Antibody mutations at the surface of a YokU family protein

How can an antibody cover hydrophobic side chains when charged ones lie right beside them? Burying hydrocarbon is usually favorable, but a charge taken out of water needs a partner. This site on a YokU family protein from Bacillaceae poses that problem, with acidic, aromatic and aliphatic residues mingled across strands, loops and a helical face. Every structure here, like every gain, loss or unchanged outcome, is estimated by computation rather than measured.

Target sequence: MTNNSLKCDWCQEDNLEELKAVVHWELPDGSRAITITNVPSFYCEKCKFTYQKEDVVKTIEDQLLLISTELLPVSVSFEELMKQPRLLKRNYFDFSSYN

Starting antibody variable domains: VH: QVQLVQSGAEVKKPGSSVKVSCKASGGDFSRHIISWVRQAPGQGLEYLGEVLVYAGIPNYNKKFKGRVTITADKSTSTAYMELSSLRSEDTAVYYCARRPWEISDGPFNPEYWGQGTMVTVSS VL: DVVMTQSPLSLPVTLGQPASISCRSSQSLDEDEEVIFLNWFQQRPGQSPRRLIYKVSNRDSGVPDRFSGSGSGTDFTLKISRVEAEDVGVYYCMQKLGKQETFGQGTKLEIK

Predicted starting complex, target first:
Amino acid sequence: MTNNSLKCDWCQEDNLEELKAVVHWELPDGSRAITITNVPSFYCEKCKFTYQKEDVVKTIEDQLLLISTELLPVSVSFEELMKQPRLLKRNYFDFSSYN
Amino acid sequence: QVQLVQSGAEVKKPGSSVKVSCKASGGDFSRHIISWVRQAPGQGLEYLGEVLVYAGIPNYNKKFKGRVTITADKSTSTAYMELSSLRSEDTAVYYCARRPWEISDGPFNPEYWGQGTMVTVSS
Amino acid sequence: DVVMTQSPLSLPVTLGQPASISCRSSQSLDEDEEVIFLNWFQQRPGQSPRRLIYKVSNRDSGVPDRFSGSGSGTDFTLKISRVEAEDVGVYYCMQKLGKQETFGQGTKLEIK
Repeated sequence: MTNNSLKCDWCQEDNLEELKAVVHWELPDGSRAITITNVPSFYCEKCKFTYQKEDVVKTIEDQLLLISTELLPVSVSFEELMKQPRLLKRNYFDFSSYN
Repeated sequence: QVQLVQSGAEVKKPGSSVKVSCKASGGDFSRHIISWVRQAPGQGLEYLGEVLVYAGIPNYNKKFKGRVTITADKSTSTAYMELSSLRSEDTAVYYCARRPWEISDGPFNPEYWGQGTMVTVSS
Repeated sequence: DVVMTQSPLSLPVTLGQPASISCRSSQSLDEDEEVIFLNWFQQRPGQSPRRLIYKVSNRDSGVPDRFSGSGSGTDFTLKISRVEAEDVGVYYCMQKLGKQETFGQGTKLEIK
């Protein structure tokens, strides 16, 4: 059974290669960008680029919104990013009230 | 195809406010940053600020902090920039631009610009 | 605030010849980071700006390979290997360090 998560989003071929890659994200407060290393990624040999599937992208976005980012290093691994303790739900609402 | 369509030109009196809209079509609006840049006639580009749409978190150029408010409405895929206490120096074309929150390489890092909105402040 | 200074401000170029635009920042853009958020924009007459280069040297999609960016520290350069008629316009460098983006003054490229 073909797993649709393994198809390239452009060419739709089934030969994506799994790898770990480096990505860059601005912190939610716009204060700086960080480098995230060892991110689960795919390489498409036909299209010649590396990218992350939508679930990984959303996982990073959700984590960044829910943790304290003040003390994150300039470069952090995906595993270490996901280990950061999440803020309480009340603290999340306090962020939205600043709008 | 992603397009950013801005509201029409405005003529304003000093001391009033203006609110420019920027409607995005195509793509996932919420996973982006909408920035605002202005250009006075014959002058260069000047950054006003931006909003991270996903959480509604704004970030402002401190030159304009206190006068500029940038917001986004995910249900209508529209960002807004409001500039208050207008002066003649605020006469400019105001642009919105959209970019991904992730700064990736290759075709996943496109940046799109609106057509611009002329705001004229005259006494 | 980081001040971006472009040189020259006016650049008349013979069609088919190379062009080079310098951008200097008032402070280093790469002190504690391995990645420099320095972009180049093109604004053709009567049009919205268009990003050409991001992260110093990466061309945006659809940007011809005659455009290239380079630099580090405080000194950055946009090069056009062979200027074409469609390249007429104003070019801006822009940095994002911390919470603010700042643009250079712009360089007006004209065919002489």

The prefixes H: and L: mark the antibody's heavy and light chains, and unprefixed residues belong to the target. Numbering is sequential along each chain, and the antibody's binding loops are called CDRs. Each candidate is made from and compared with the running best, initially the starting design.

What happens with lysine in place of H:Arg31 and methionine in place of H:Phe108? The arginine, in CDR-H1, forms salt bridges with Glu54 and Glu61, while the phenylalanine, in CDR-H3, rests against Trp10, Phe49 and Tyr51.

Result: Predicted binding is much weaker, and no reliable pose emerges. Lysine may span the two acids less well, and methionine may fit the aromatic patch poorly, but the effects cannot be separated.

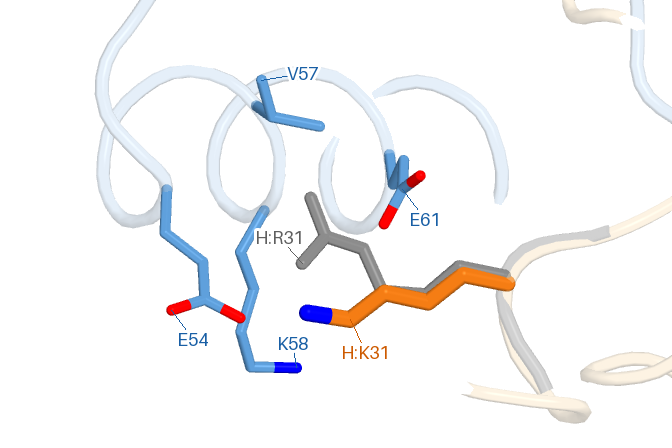
Lysine (orange) in place of H:Arg31 (gray), overlaid on the earlier pose near target residues Glu54, Val57, Lys58 and Glu61 (blue). Only one of the repeated predictions is pictured each time, with dashes for its possible hydrogen bonds; the text goes by what most predictions agree on, which may be fewer bonds.

How does serine fare in place of H:Trp101? This CDR-H3 tryptophan touches Trp25, Glu26, Pro28, Glu61, Leu64 and Leu65, and hydrogen-bonds to the Glu26 backbone.

Result: The mutation is predicted to weaken binding. Its contacts are uncertain, but serine probably cannot reach from strand to helix as the indole ring does.

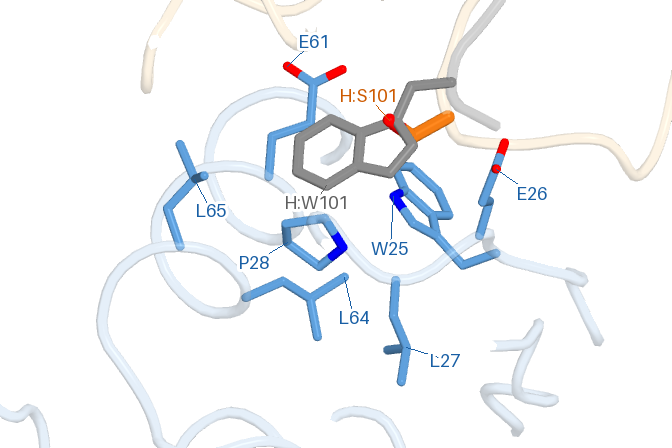
Serine in place of H:Trp101, with Trp25, Pro28, Glu61 and Leu65.

What about aspartate in place of H:Phe108, the ring lying against Trp10, Phe49 and Tyr51?

Result: The calculation strongly disfavors it and gives no dependable pose. A likely reason is that a small, charged group would be costly to bury among aromatic rings.

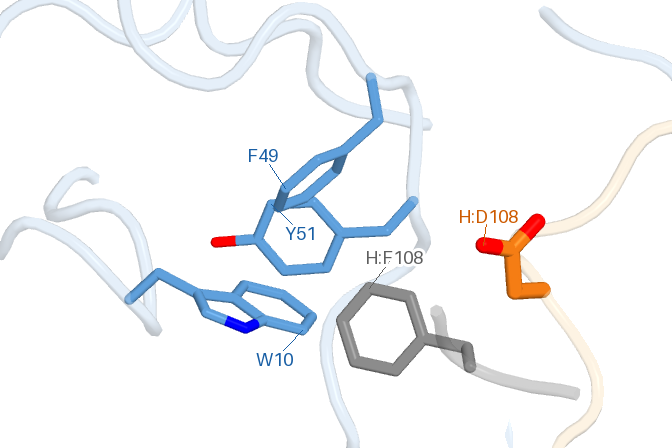
Aspartate in place of H:Phe108, overlaid on the earlier pose beside Trp10, Phe49 and Tyr51.

What follows from proline in place of H:Asn59, a CDR-H2 residue that only grazes Asp29 and Gly30?

Result: This candidate scores below the running best, with its placement unresolved. Proline restricts the backbone and cannot donate a hydrogen bond, so it may disturb the antibody's local shape.

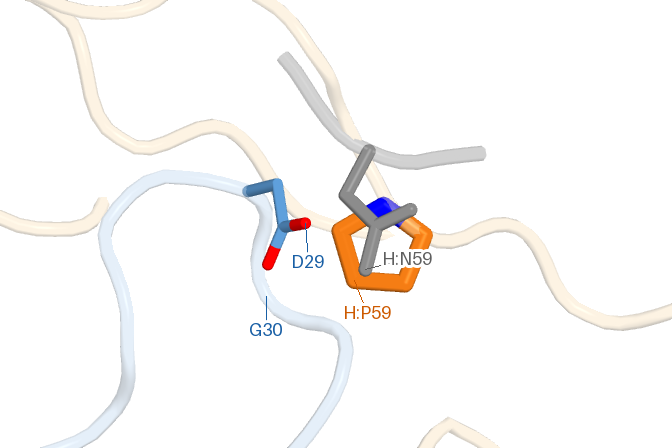
Proline in place of H:Asn59, near Asp29 and Gly30.

How do leucine in place of H:Ile33 and tyrosine in place of L:Gly98 fare together? The isoleucine, in CDR-H1, brushes Glu26, and the glycine, in CDR-L3, lightly touches Gly30 and Ser31.

Result: Predicted binding is weaker. Tyrosine might crowd the target loop, but without a trustworthy pose or separate variants, neither mutation can be blamed.

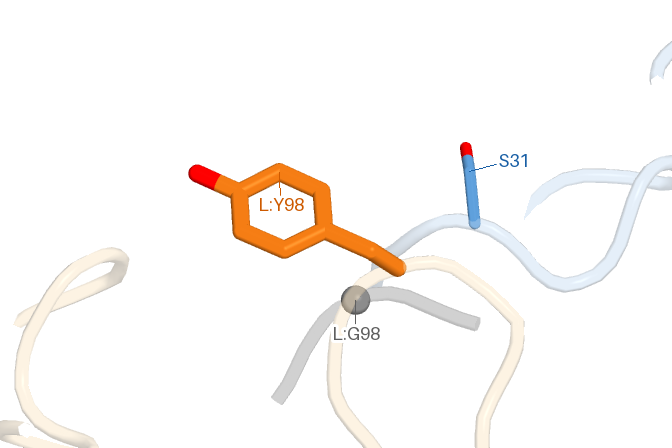
Tyrosine in place of L:Gly98, near Ser31.

What does leucine do in place of H:Trp101, which reaches from Trp25 across to Leu64 and Leu65?

Result: It scores far below the running best, and its contacts cannot be assigned. Hydrophobic character alone appears insufficient to replace the broad, flat ring.

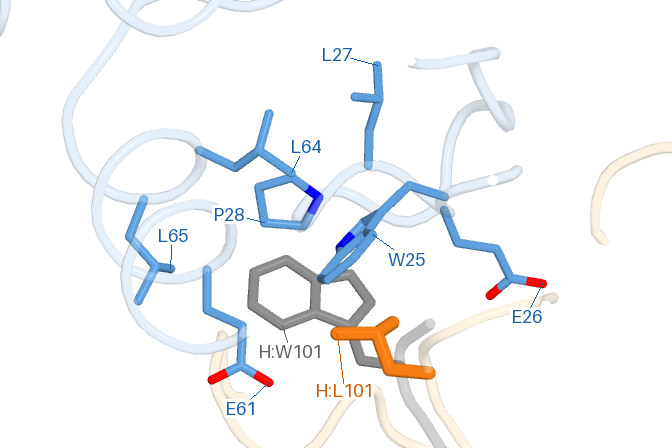
Leucine in place of H:Trp101, with Trp25, Pro28, Leu64 and Leu65.

What if leucine in place of H:Trp101 comes with valine in place of H:Leu52? Both original residues lean on Pro28, H:Leu52 doing so from CDR-H2.

Result: The pair is disfavored by the calculation, plausibly because the indole is again missing. The penalty is milder than for the tryptophan mutation alone, but no reliable structure explains why.

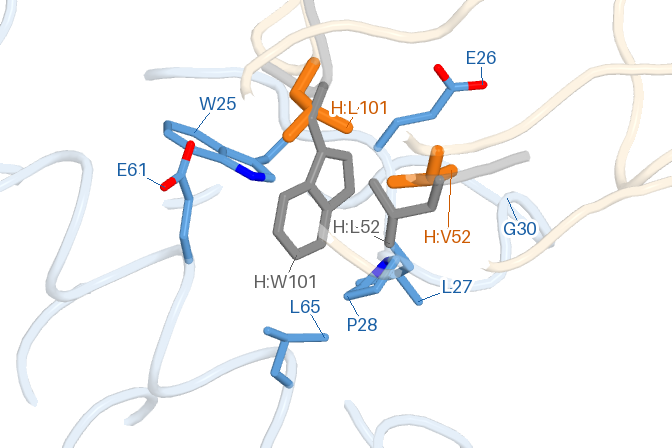
Leucine in place of H:Trp101 and valine in place of H:Leu52, around Trp25, Pro28 and Leu65.

How does valine fare in place of L:Lys99, which lies against Ser31 from CDR-L3?

Result: Predicted binding is much weaker, and the pose is uncertain. A short, branched hydrocarbon may suit this polar loop poorly, although the lysine's modest contact hardly explains so large an effect.

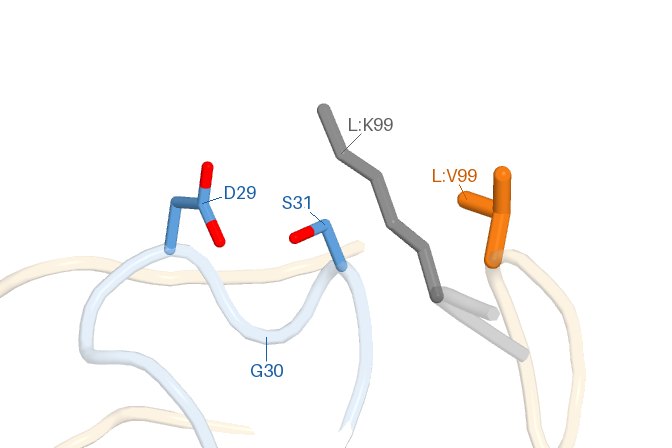
Valine in place of L:Lys99, overlaid on the earlier pose beside Asp29, Gly30 and Ser31.

What happens with glycine in place of L:Lys96, a CDR-L3 residue that forms a salt bridge with Glu26?

Result: The mutation is predicted to weaken binding greatly, and no clear pose is obtained. Glycine removes a positive partner for Glu26, which probably matters because the negative H:Glu50 also lies close to that acid.

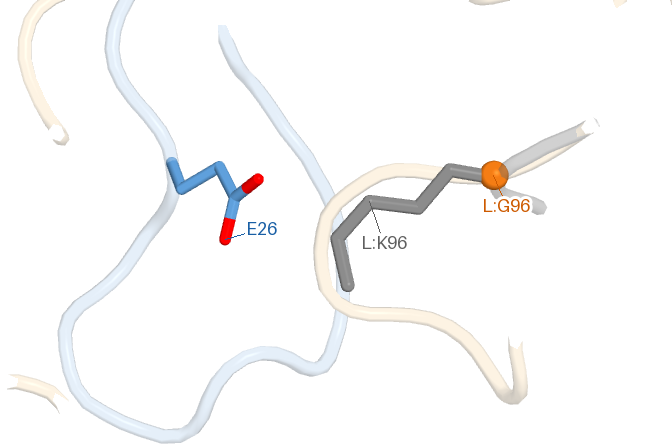
Glycine in place of L:Lys96, overlaid on the earlier pose beside Glu26.

What about arginine in place of H:Tyr54? This CDR-H2 tyrosine hydrogen-bonds to Asp62 and rests on Leu65, on the helical face.

Result: Predicted binding is much stronger, and this candidate becomes the running best. H:Arg54 keeps the Leu65 contact and forms a salt bridge with Asp62, while H:Asn59 gains a hydrogen bond to the Asp29 backbone. Arginine's hydrocarbon stem and charged tip seem to suit this mixed surface, outweighing any repulsion from nearby Lys58.

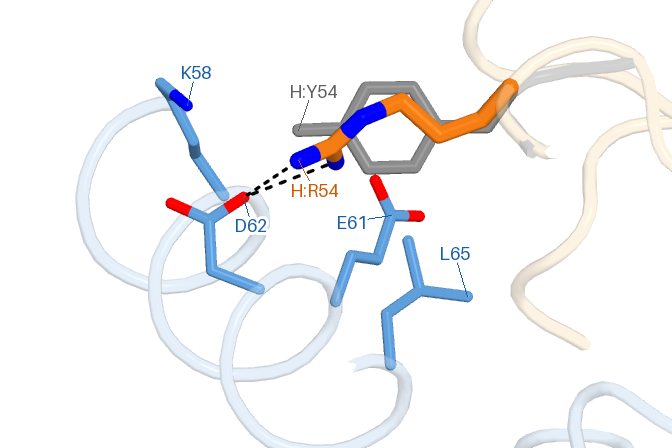
Arginine in place of H:Tyr54, with Lys58, Glu61, Asp62 and Leu65.

With H:Arg54 carried forward, what does methionine do in place of neighboring H:Ala55, which just reaches Leu65?

Result: The calculation strongly disfavors it. Methionine does settle against Leu65, so the contacts do not explain the loss. Fitting a longer, flexible side chain here may cost more than the contact returns.

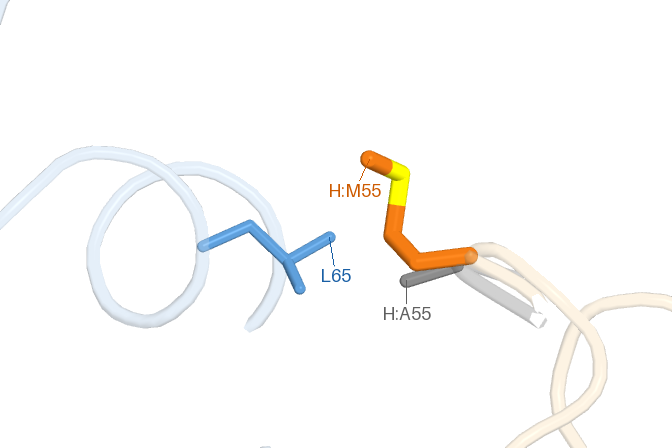
Methionine in place of H:Ala55, beside Leu65.

What follows from valine in place of H:Trp101 and glycine in place of H:Phe108? The tryptophan links strand and helix, and the phenylalanine covers Trp10, Phe49 and Tyr51.

Result: The candidate scores far below the running best. Valine retains packing only with Trp25, and glycine merely skims Phe49. H:Arg54 gains a salt bridge with Glu61, apparently too little to offset the loss of both rings.

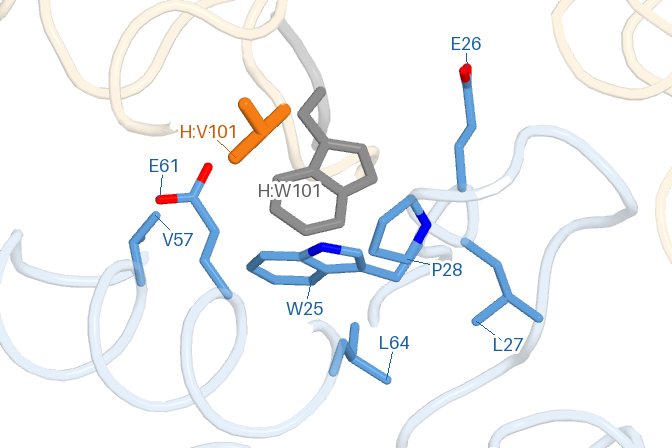
Valine in place of H:Trp101, with Trp25, Pro28, Glu61 and Leu64.

How does leucine fare in place of L:Glu34, a CDR-L1 residue that contacts Val74 in the running best?

Result: Predicted binding is essentially unchanged, and the mutation is not kept. Leucine touches Thr35, Val74 and Ser75, and H:Arg31 adds packing against Glu54. Wider contact need not bring a predicted benefit.

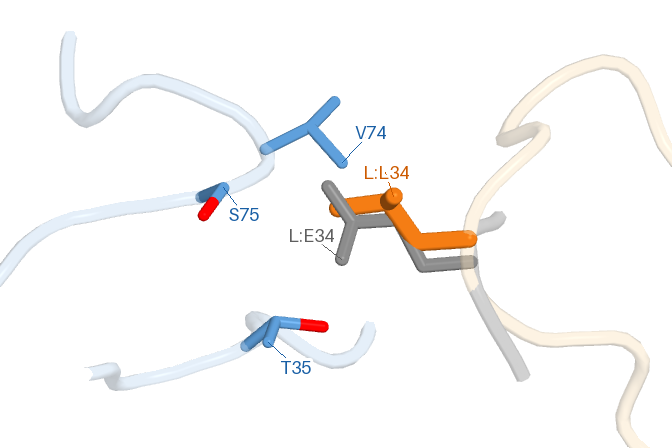
Leucine in place of L:Glu34, with Thr35, Val74 and Ser75.

What happens with asparagine in place of L:Glu33 and isoleucine in place of L:Phe37, both in CDR-L1? In the running best, the glutamate grazes Arg32 and Ala33, and the phenylalanine sits against Ala33.

Result: The pair is strongly favored by the calculation and joins H:Arg54 in the running best. L:Ile37 lies against Glu26, while L:Asn33 makes no lasting target contact. Elsewhere, H:Ser104 gains contact with Val23 and a backbone hydrogen bond with His24, and H:Arg54 adds a salt bridge with Glu61. The smaller side chain or the lost charge may let CDR-H3 settle along the target strand, but neither mutation can be credited alone.

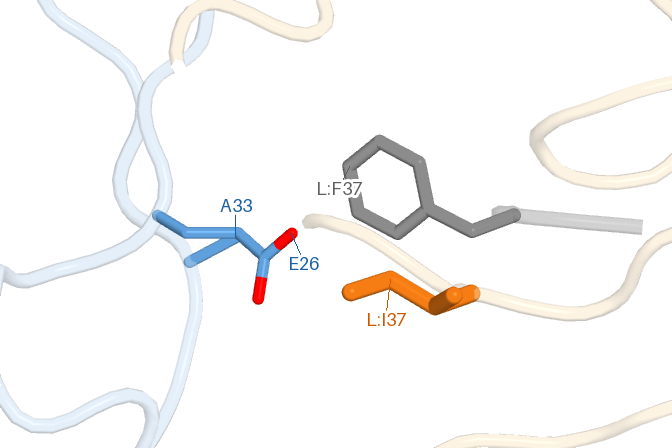
Isoleucine in place of L:Phe37, with Glu26 and Ala33.

In this new setting, what does leucine do in place of H:Trp101, which still touches Trp25, Glu26, Pro28 and the helical face?

Result: Predicted binding is much weaker. Leucine touches Trp25 and makes a backbone hydrogen bond with Glu26, but loses the packing against Pro28 and the helix. H:Ile57 also loses its contact with Pro28, and H:Ser104 its Val23 contact and backbone pairing with His24, suggesting that the indole helps seat the surrounding loops.

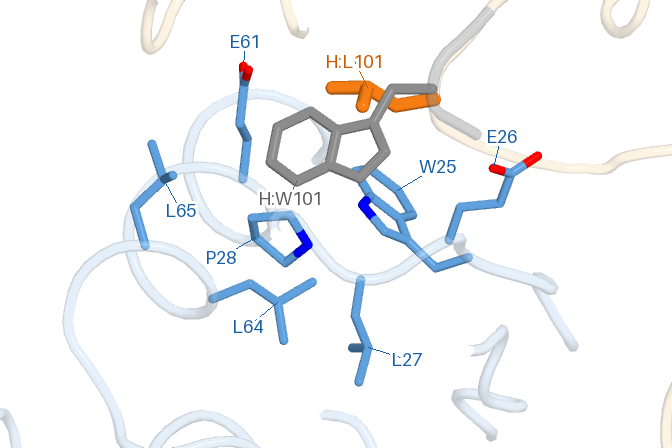
Leucine in place of H:Trp101, with Trp25, Glu26, Pro28 and Leu65.

What about glycine in place of H:Ser104 and asparagine in place of H:Phe108? The serine touches Val23 and hydrogen-bonds to the His24 backbone, while the phenylalanine now rests on Trp10 and Tyr51.

Result: Together they are predicted to weaken binding. Glycine holds no persistent contact, and asparagine only brushes Tyr51 and Gln52. Packing of L:Val35 on Ala33 and of L:Ile37 on Glu26 also disappears. A looser loop and lost aromatic packing could both contribute.

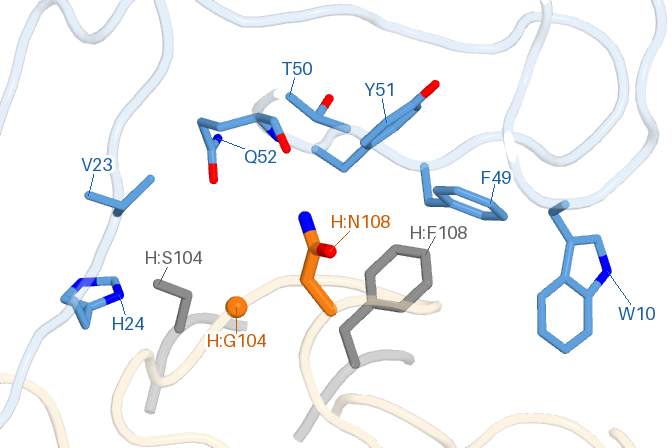
Glycine in place of H:Ser104 and asparagine in place of H:Phe108, with Trp10, Val23, His24 and Tyr51.

How do histidine in place of H:Trp101 and leucine in place of L:Gly98 fare together? The tryptophan spans Trp25, Pro28 and the helical face, while the glycine skims Gly30 and Ser31.

Result: This candidate scores far below the running best. Histidine touches Trp25 and hydrogen-bonds to Glu61 and the Glu26 backbone, and leucine makes a backbone hydrogen bond with Ser31. Despite some added packing elsewhere, H:Arg31 loses its salt bridges with Glu54 and Glu61. The smaller, more polar ring probably covers Pro28, Leu64 and Leu65 poorly, though the light-chain mutation may share responsibility.

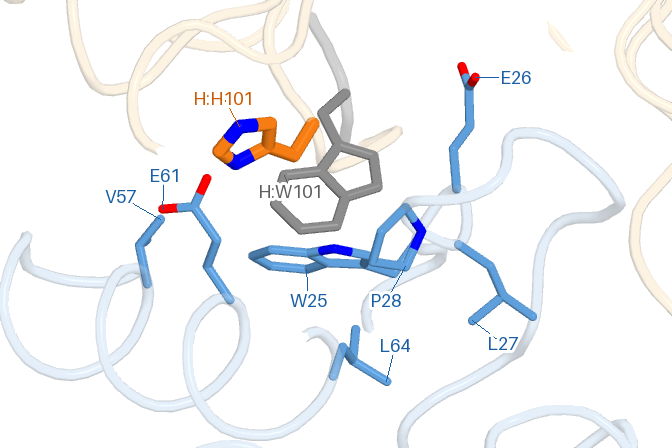
Histidine in place of H:Trp101, with Trp25, Glu26, Pro28 and Glu61.

The best design overall carries arginine in place of H:Tyr54, asparagine in place of L:Glu33 and isoleucine in place of L:Phe37. Its predicted binding is much stronger than that of the starting design, and its interface is modelled with confidence.

Its sequences: VH: QVQLVQSGAEVKKPGSSVKVSCKASGGDFSRHIISWVRQAPGQGLEYLGEVLVRAGIPNYNKKFKGRVTITADKSTSTAYMELSSLRSEDTAVYYCARRPWEISDGPFNPEYWGQGTMVTVSS VL: DVVMTQSPLSLPVTLGQPASISCRSSQSLDEDNEVIILNWFQQRPGQSPRRLIYKVSNRDSGVPDRFSGSGSGTDFTLKISRVEAEDVGVYYCMQKLGKQETFGQGTKLEIK

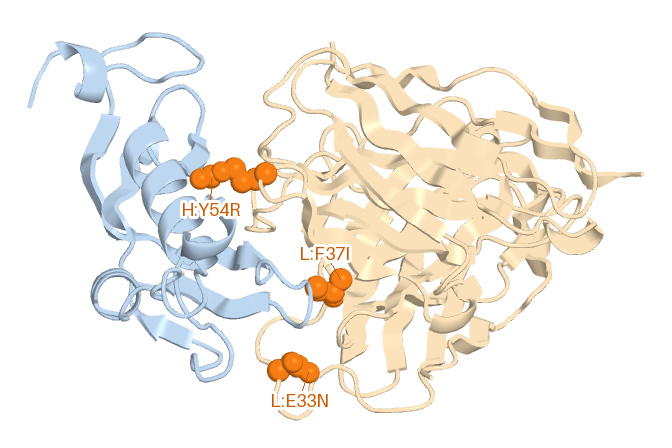
The whole final complex, with the target pale blue, the antibody pale orange and side chains that differ from the start as orange spheres.

The predictions favor an interface built around aromatic residues in CDR-H3: H:Trp101 between Trp25, Pro28 and the helical leucines, and H:Phe108 against Trp10 and Tyr51. Every candidate replacing either ring is disfavored. Between them, H:Ile103 and H:Ser104 pair with the backbone of His24.

Around this core, the predictions favor long, positive side chains facing the target's acids: H:Arg31 at Glu54 and Glu61, H:Arg54 at Glu61 and Asp62, and L:Lys96 at Glu26, which also pairs with H:Arg99. They favor keeping L:Lys99 beside Asp29 and Ser31, and taking L:Asn33 and L:Ile37 together, while leucine serves about as well as L:Glu34. They argue against shrinking the aromatic anchors, putting an acid in the aromatic patch, introducing proline at H:Asn59, or extending H:Ala55 to methionine, even though that adds a contact.